# Pairing with a Strand Edge: A Minibinder for a Blue-Light Sensor Domain

The target is a FAD-using blue-light sensor protein from Flavobacteriaceae, or one domain of it. Its binding site poses a mixed chemical problem. One strand, running from G37 to Y41, offers its backbone for pairing. Around it lies a largely nonpolar surface: Y38, I40 and Y42 on the strands, M19 and L23 on a helix, and F86 and P87 in the tail. Basic R27 and K43 sit among these, and N30 asks for polar partners. A binder must pair with the strand, cover the nonpolar patches and place its charges with care.

Target sequence: MYTLTHESTATNTVKGAEMEELLEKARSNNQNDDITGYLIYYKDRFVQLLEGDKRKNEALYVKIKKDELHKNVTLFSEDEISKRTFPN

The starting binder has 89 residues. Its first strand pairs with the target strand, while its second helix covers the tail and the nearby aromatic residues.

Starting binder sequence: SAMIVIVIEDDGDDGRIRVTVIVLWDDDDDDDDDLIIELEIPPGGDDRIIDYTMRRRRRKAKSPEARRLARQVLSELPHLLGIFLLFLQ

The two are predicted to dock like this:
């Protein structure tokens, strides 16, 4: 099990339609790759923690860096973990 | 398994911090709805006193299952707030 935390800045303030788009993308990532975690949005900044298979988690991070909803994506940390942080 | 989206707003009328937690489920069933938990942390930073409401995204009704999940999410809240504090550096 692998965990990956990154930080970014929202391209536009997230509300209304931008919020619905964000949620749709988060659901799709969870459904497609069995990746769970947290996405925190505060004052136009994102912090995301992703938990899942290392290869799938790294592939998702590459996709996230290309996403136009945010910019200045910075890897904050990465670790191997024995269990998921949020409840299963 | 779930993705958790947390939206934090600190510009409320009375200085409360509003936290909206959206639980996105990973399954193929159509009858699973997203769970929305809205929290307010009172002024003065006493995070042991949290008011909250729950609703399902598609249907605004509370179920026993949603209440159990809300309590589980609330038990993880200190770790979630720890992530938030990293942004204040």
């Amino acid at each position: 099990m692998y965990t990956l935390t990154h930080e970014s800045t929202a391209t536009n303030t997230v509300k209304g339609a931008e919020m619905e788009e964000l949620l749709e993308k988060a659901r799709s990532n969870n459904q497609n790759d069995d990746i769970t975690g947290y996405l925190i949005y505060y004052k136009d900044r994102f912090v995301q923690l992703l938990e899942g298979d290392k290869r799938k988690n790294e592939a998702l991070y590459v996709k996230i860096k290309k996403d136009e909803l945010h910019k200045n994506v910075t890897l904050f940390s990465e670790d191997e973990i024995s269990k998921r942080t949020f409840p299963n | 398994s779930a993705m958790i989206v947390i939206v934090i707003e600190d510009d409320g009328d009375d200085g409360r911090i509003r936290v909206t937690v959206i639980v996105l489920w990973d399954d193929d069933d159509d009858d699973d709805d997203d769970l929305i938990i809205e929290l307010e942390i009172p002024p003065g930073g006493d995070d042991r006193i949290i008011d909250y409401t729950m609703r399902r995204r598609r249907r605004k009704a509370k179920s026993p299952e949603a209440r159990r999940l809300a309590r589980q999410v609330l038990s993880e809240l200190p770790h979630l707030l720890g992530i938030f504090l990293l942004f204040l550096q």

Every structure and every binding outcome here comes from computation; nothing has been measured in a laboratory.

## Step 1: positions 2 and 76

Determine whether predicted binding rises after A2->P and E76->D. In the starting binder, A2 on strand 1 makes only slight contact with the target's N30, T36 and G37, and E76 on helix 2 lies against F86.

No, it is predicted to stay flat, so the starting design remains the best design so far. P2 keeps only a light touch on N30, and D76 swaps F86 for faint contact with Y38 and P87. Probably little changes because neither original side chain is deeply engaged.

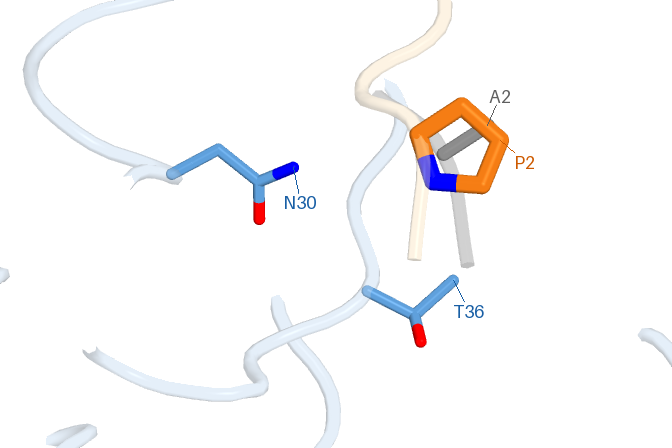
A2->P near the target's N30 and T36, with the old side chain in gray, the new one in orange and target residues in blue. Dashes in these pictures mark polar contacts in a single prediction; only those that persist from model to model count as bonds in the text.

## Step 2: positions 3, 6 and 25

Claim: the M3->H, I6->W, W25->R variant and the best design so far are predicted to bind the target about equally. True or false? M3 packs against the target's N30, T36 and G37. I6 covers I40 while its backbone pairs with L39 and Y41. W25, on strand 2, only grazes R27 and N30.

False; the variant is predicted to bind far worse, and it is set aside. The model finds no reliable placement for it, so new contacts cannot be read. One plausible factor is W6, whose bulk may not fit in a closely paired strand, but the three mutations are not separated.

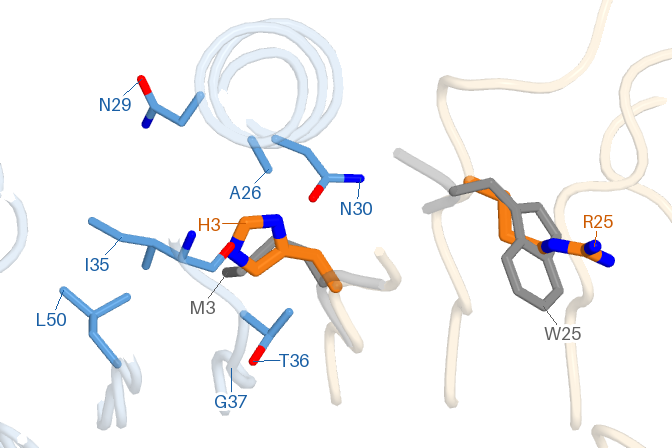
M3->H and W25->R, with the target's A26, N29, N30, I35, T36, G37 and L50.

## Step 3: positions 73, 76 and 86

Are V73->L, E76->I and L86->M harmful or helpful? All three lie on helix 2. V73 and E76 both pack against the target's F86; L86 has no lasting contact with the target.

Neither, apparently: predicted binding is about the same, and the best design so far is unchanged. L73 and I76 both lose F86, and M86 gains nothing. Being nonpolar evidently does not guarantee contact with the tail. Why the lost contacts cost so little is not clear from the model.

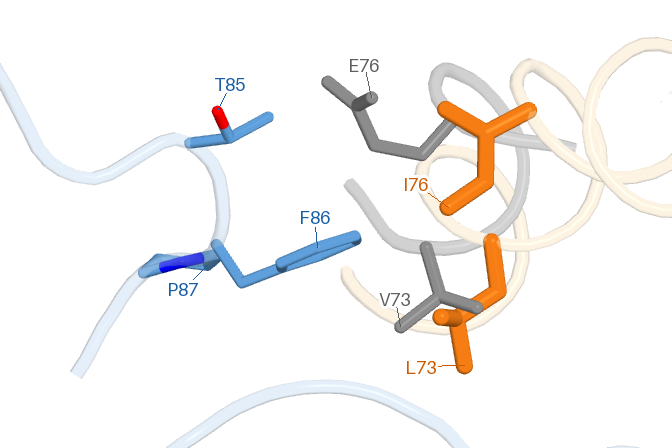
V73->L and E76->I beside the target's T85, F86 and P87.

## Step 4: positions 27, 76 and 80

Assess whether D27->E, E76->F and L80->I damage predicted binding to the target. D27, in a loop, touches the target's Q31 lightly. E76 packs against F86, and L80, also on helix 2, against Y38.

They don't; predicted binding is stable, and the variant is not carried forward. E27 loses its slight contact, F76 still meets F86, and I80 reaches I40 as well as Y38. The likely reason is that the nonpolar swap at 80 preserves the character of that contact.

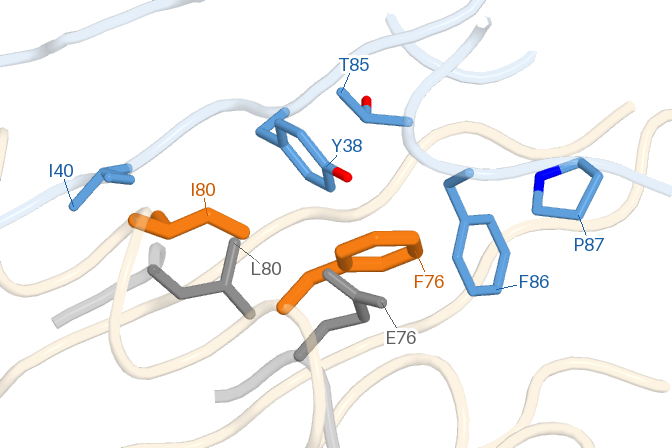
E76->F and L80->I, with the target's Y38, I40, T85, F86 and P87.

## Step 5: positions 5 and 88

Should I expect V5->A and L88->G to boost predicted binding? V5 on strand 1 packs against the target's L23 and L39. L88, near the end of helix 2, packs against Y42.

No, expect a decline; the starting design stays in place. A5 touches M19 and L23 but loses L39, while G88 only brushes R45. M3 also shifts from N30, T36 and G37 toward L23 and R27. Both mutations remove nonpolar bulk, which probably leaves the surface less well covered.

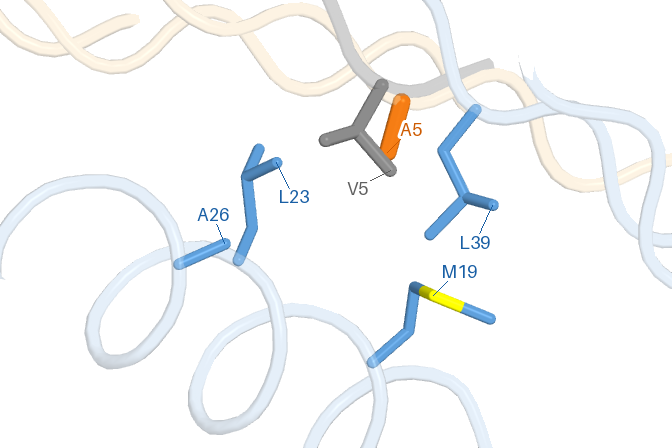
V5->A, with the target's M19, L23, A26 and L39.

## Step 6: positions 7, 83 and 87

Determine whether predicted binding rises after V7->Y, I83->F and F87->I. V7 on strand 1 packs against the target's M19. On helix 2, I83 has no steady contact, and F87 packs against E7 and V47.

Yes, it is predicted to rise, and this variant becomes the best design so far. Y7 hydrogen-bonds to the backbone of V14 and packs against V14, M19 and Y41. I87 covers V47 and F76, while F83 still lacks steady contact. Y7's larger aromatic side chain with a polar hydroxyl probably helps, though the gain belongs to the group.

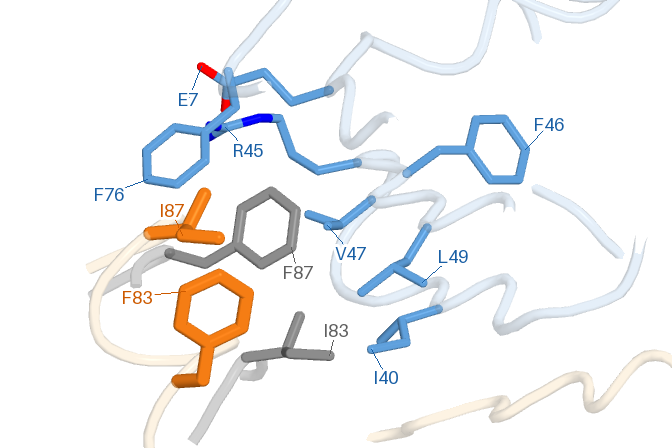
I83->F and F87->I, with the target's E7, I40, R45, F46, V47, L49 and F76.

## Step 7: positions 2, 72 and 80

Claim: the A2->M, Q72->L, L80->M variant and the best design so far are predicted to bind the target about equally. True or false? A2 makes only light contact with the target's N30, T36, G37 and P87. Q72 on helix 2 packs against F86, and L80 against Y38.

False; the variant is predicted to bind better, and it is carried forward. M2 packs against F86 and P87, with its backbone now paired to G37. L72 covers the same two tail residues, and M80 keeps Y38. More nonpolar surface against the tail is a likely reason, but the three mutations share the credit.

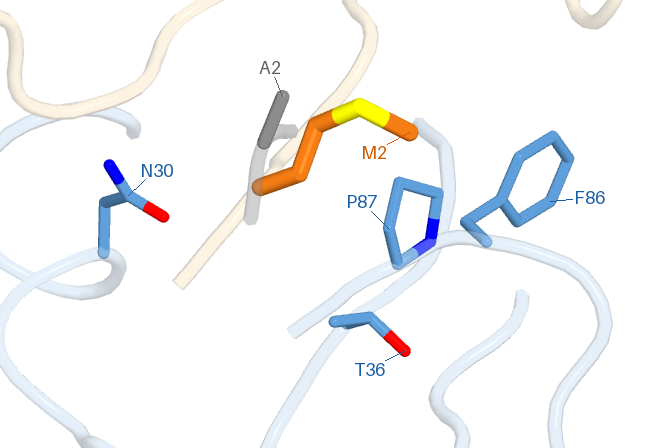
A2->M, with the target's N30, T36, F86 and P87.

## Step 8: positions 38 and 70

Are E38->L and A70->R harmful or helpful? E38 is on strand 3 and A70 on helix 2. Neither has steady contact with the target.

Neither, apparently: predicted binding is about the same, and the best design so far stands. L38 and R70 also make no steady contact, which probably explains the small effect.

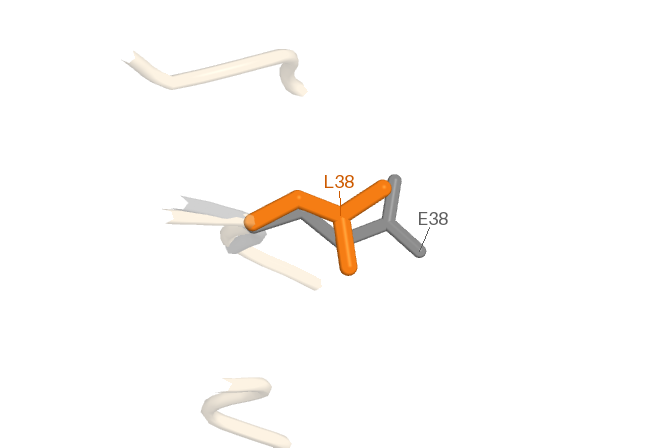
E38->L, with no target residue close enough to be drawn.

## Step 9: positions 8, 57 and 76

Assess whether I8->V, R57->K and E76->D damage predicted binding to the target. I8 on strand 1 packs against the target's I40 and Y42, and its backbone pairs with Y41. R57, in a loop, forms a salt bridge with E20 but lies close to R27, which carries the same charge. E76 packs against T85 and F86.

They do; predicted binding suffers, and the variant is dropped. V8 keeps Y41 and Y42 but loses I40. K57 loses E20 and stays near R27, and D76 barely reaches Y38. The smaller V8 likely covers less nonpolar surface, though the step cannot say which mutation costs most.

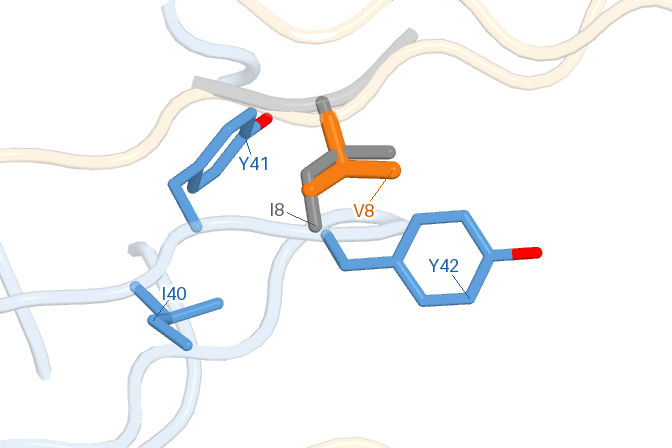
I8->V, with the target's I40, Y41 and Y42.

## Step 10: positions 2, 4 and 80

Should I expect M2->L, I4->V and M80->L to boost predicted binding? M2 packs against the target's F86 and P87, with its backbone paired to G37. I4 packs against Y38 and F86, and its backbone pairs with G37 and L39. M80 packs against Y38.

No, expect a decline; the best design so far is kept. L2 holds G37 and F86 but trades P87 for T36 and N30. V4 keeps its backbone pairing but loses F86, and L80 still meets Y38. Reduced nonpolar coverage of the tail is a plausible cause, shared among the mutations.

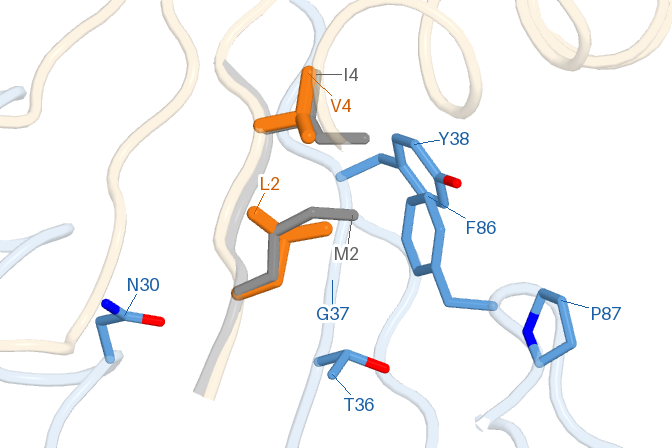
M2->L and I4->V, with the target's N30, T36, G37, Y38, F86 and P87.

## Step 11: positions 2 and 3

Determine whether predicted binding rises after M2->Y and M3->S. M2 packs against the target's F86 and P87 and pairs with G37 through its backbone. M3 packs against G37 and Y38.

No, it is predicted to stay flat, and the variant is not adopted. Y2 packs against T36 and P87 and hydrogen-bonds to P87's backbone, but loses F86. S3 gives up its old packing for A26 and for hydrogen bonds to A26 and N30. New polar contacts may offset the lost nonpolar ones.

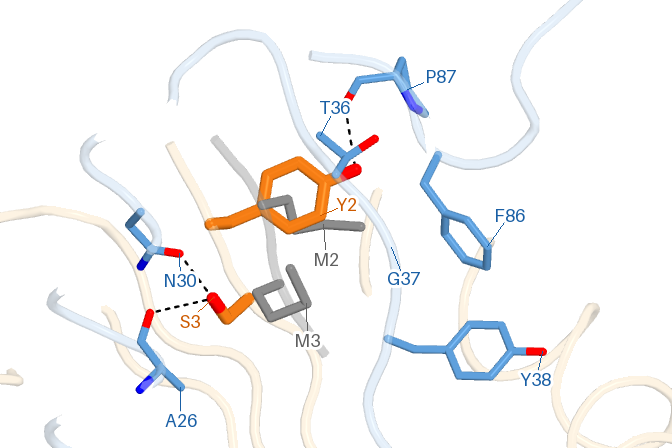
M2->Y and M3->S, with the target's A26, N30, T36, G37, Y38, F86 and P87.

## Step 12: positions 7 and 24

Claim: the Y7->L, L24->F variant and the best design so far are predicted to bind the target about equally. True or false? Y7 hydrogen-bonds to the backbone of the target's V14 and packs against V14, M19 and Y41. L24 on strand 2 packs against A26 and R27.

True, about equally, so the best design so far does not change. L7 loses V14 but keeps M19 and Y41, while F24 widens its reach to L23 and N30. The larger F24 may compensate for what L7 gives up.

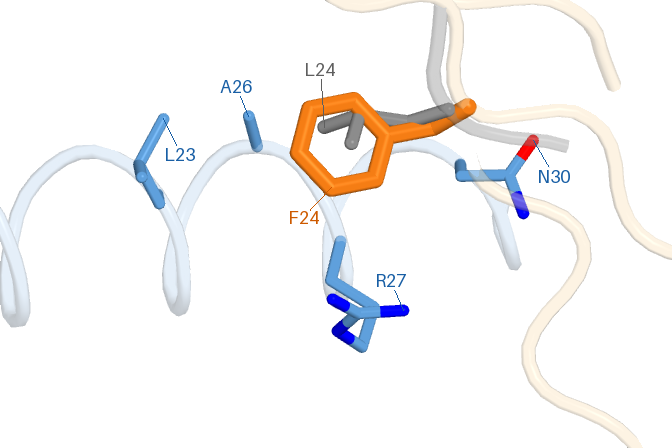
L24->F, with the target's L23, A26, R27 and N30.

## Step 13: positions 5, 6 and 10

Are V5->Y, I6->Y and D10->V harmful or helpful? V5 packs against the target's L23. I6 covers I40 and pairs with L39 and Y41. D10 hydrogen-bonds to Y42, packs against it and forms a salt bridge with K43.

Harmful, apparently, and by a large margin in the prediction; the variant is rejected. Y5 touches L22, L23 and L39, and Y6 keeps the strand pairing, so packing is not simply lost. V10 still meets Y42 but cannot offer K43 a negative charge, which is probably part of the cost.

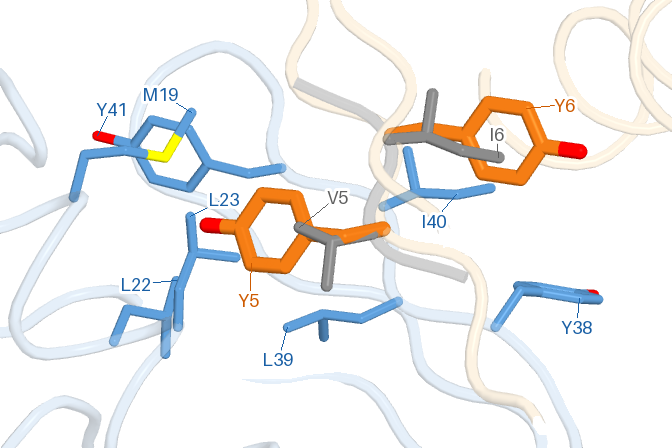
V5->Y and I6->Y, with the target's M19, L22, L23, Y38, L39, I40 and Y41.

## Step 14: positions 7, 24 and 72

Assess whether Y7->W, L24->W and L72->H damage predicted binding to the target. Y7 bonds to V14's backbone and packs against the target's V14, M19 and Y41. L24 packs against A26 and R27, and L72 against F86 and P87.

They do; predicted binding suffers, and the best design so far holds its place. W7 adds contact with K15 but lacks the hydrogen bond to V14. W24 keeps only R27, and H72 keeps only P87. The more polar H72 is probably a poorer match for the nonpolar tail, though it is only one of three mutations.

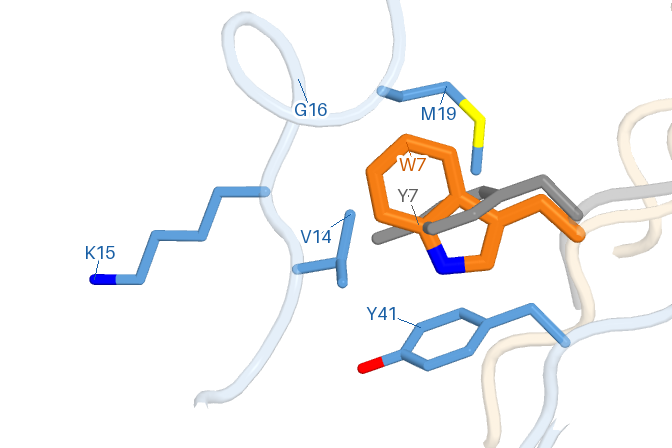
Y7->W, with the target's V14, K15, G16, M19 and Y41.

## Step 15: positions 47 and 57

Should I expect D47->M and R57->Y to boost predicted binding? Both residues are in loops. D47 has no steady contact with the target; R57 forms a salt bridge with E20 while crowding the like-charged R27.

Yes, a boost is likely, and the variant becomes the best design so far. M47 packs against Y42, while Y57 makes no steady contact. Nonpolar contact at Y42 and relief of the repulsion near R27 may together outweigh the lost salt bridge.

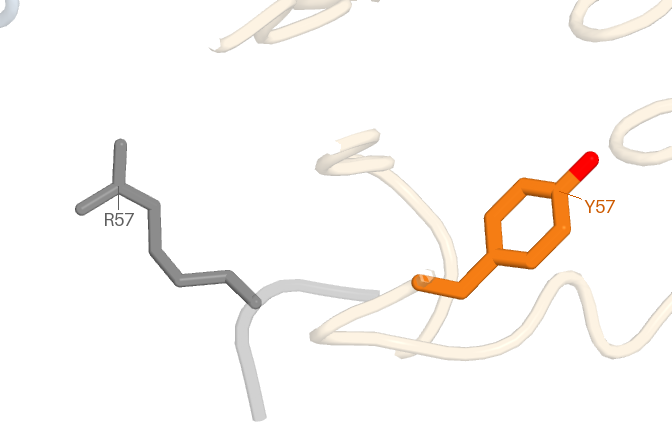
R57->Y, with the old binder laid onto the new pose and no target residue close enough to be drawn.

## Step 16: positions 2 and 76

Determine whether predicted binding rises after M2->L and E76->A. M2 packs against the target's F86 and P87 and pairs with G37. E76 packs against T85 and F86.

No, it is predicted to stay flat, and the variant is left behind. L2 keeps P87 and G37 and adds a backbone hydrogen bond to N30, but loses F86. A76 has no steady contact. The retained backbone pairing and nonpolar character at position 2 may explain the tolerance.

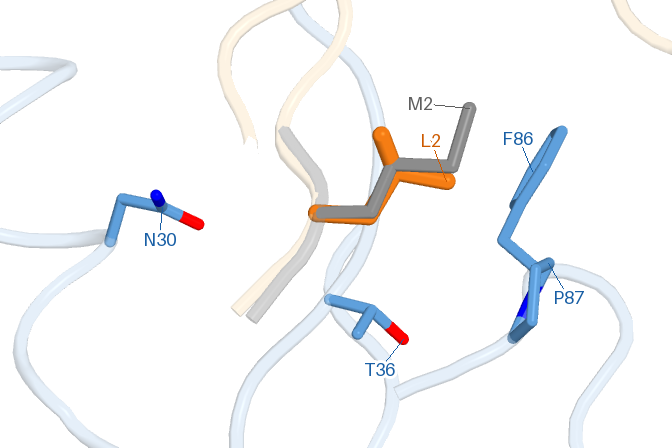
M2->L, with the target's N30, T36, F86 and P87.

## Step 17: positions 17 and 57

Claim: the I17->L, Y57->D variant and the best design so far are predicted to bind the target about equally. True or false? I17 on strand 2 only skims the target's Y42, and Y57 has no steady contact.

False; the variant is predicted to bind better, and it is carried forward. L17 now packs against Y42, although M47 lets go of that residue. D57 still makes no steady contact, and R55 now sits near like-charged R27. Firmer nonpolar contact from L17 is a possible reason, but the contacts do not fully account for the gain.

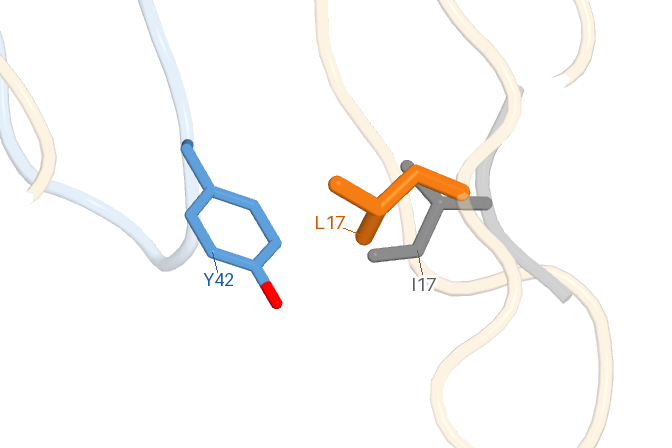
I17->L beside the target's Y42.

## Step 18: positions 1, 55 and 69

Are S1->T, R55->N and L69->V harmful or helpful? S1 hydrogen-bonds to the target's N30 through both its backbone and its side chain. R55, in a loop, lies near like-charged R27, and L69 on helix 2 lightly touches P87.

Harmful, apparently, with a large predicted loss, so the variant is discarded. Yet T1 keeps the bonds to N30 and adds packing against D33 and N88, while N55 removes the like charge. V69 loses only a faint contact. The contacts do not explain this result.

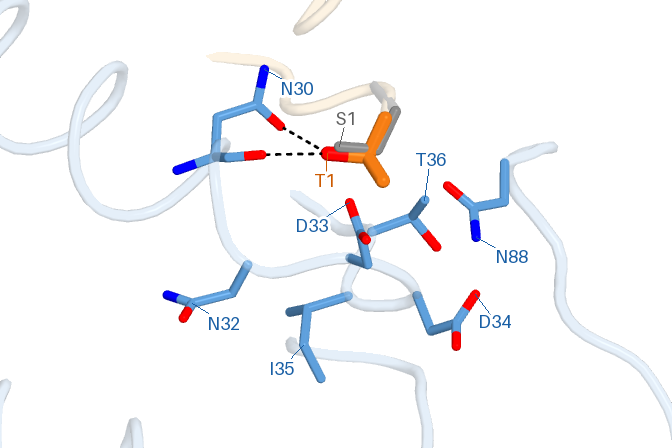
S1->T, with the target's N30, N32, D33, D34, I35, T36 and N88.

## Step 19: positions 7, 8 and 34

Assess whether Y7->E, I8->K and D34->N damage predicted binding to the target. Y7 bonds to V14's backbone and packs against the target's V14, M19 and Y41. I8 packs against I40 and Y42 and pairs with Y41. D34 on strand 3 forms a salt bridge with R27.

They do; predicted binding suffers badly, and the variant is not kept. The model gives no dependable pose, so the replacements' contacts are unknown. A likely factor is charge placed at 7 and 8, where the target surface is largely nonpolar; losing D34's negative charge may add to the cost.

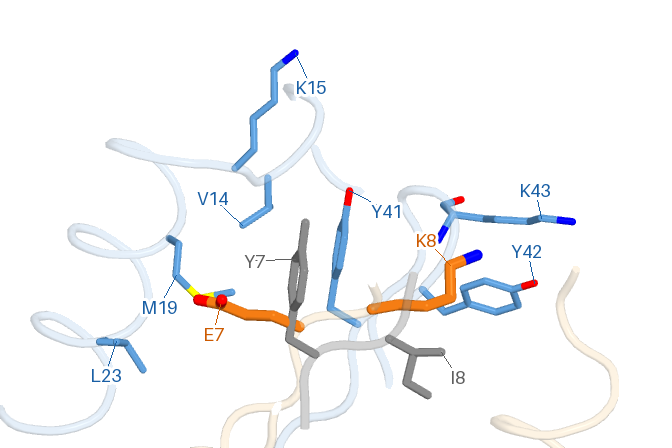
Y7->E and I8->K, with the variant laid onto the earlier design's pose and the target's V14, K15, M19, L23, Y41, Y42 and K43.

## The design that emerges

The best design overall is the one from step 17, which also carries the mutations adopted in steps 6, 7 and 15. It is predicted to bind far better than the starting binder.

Final binder sequence: SMMIVIYIEDDGDDGRLRVTVIVLWDDDDDDDDDLIIELEIPPGGDMRIIDYTMRRDRRKAKSPEARRLARLVLSELPHMLGFFLLILQ

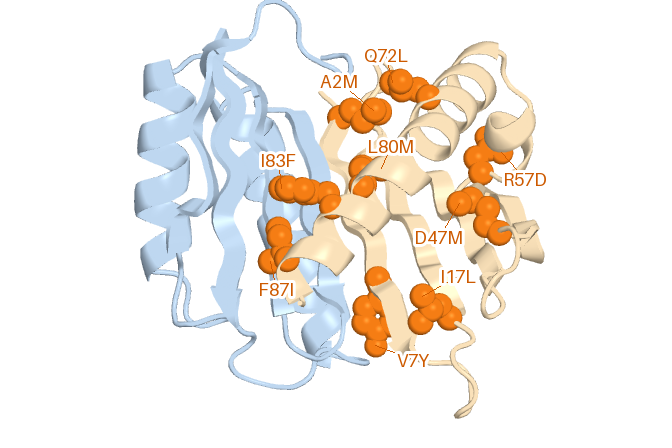
The whole final complex, with the target in pale blue, the binder in pale orange and the side chains that differ from the start as orange spheres.

## What this target wants from a binder

The predictions favor a first strand that pairs with the target from G37 to Y41 and carries mostly nonpolar side chains. V5, I6 and I8 are best left alone: every variant that replaces one of them ranks lower, though always alongside other mutations. Position 2 suits a nonpolar residue that reaches the tail. M2 arrives with a gain, yet L2 and Y2 can each hold level. Position 7 favors Y or L over W or E, so the tyrosine's hydrogen bond looks useful rather than essential.

On helix 2, the predictions favor nonpolar residues at 72, facing F86 and P87, at 80, facing Y38, and at 87, facing V47 and F76. Position 76 is forgiving: I, F and A all leave the ranking level in their groups. On strand 2, L17 is a promising partner for Y42, and position 24 accepts L or F.

Charge needs care. Keeping acids at 10, near K43, and at 34, near R27, is the cautious choice, since both are lost only in variants that fall far behind. At 57, Y and D each arrive with a gain, while K, still close to R27, appears in a weaker variant. What to avoid, then, is charge against the nonpolar strand face, shrinking several packed side chains at once, and extra positive charge near R27. Because most mutations were tried in groups, these remain leanings rather than rules.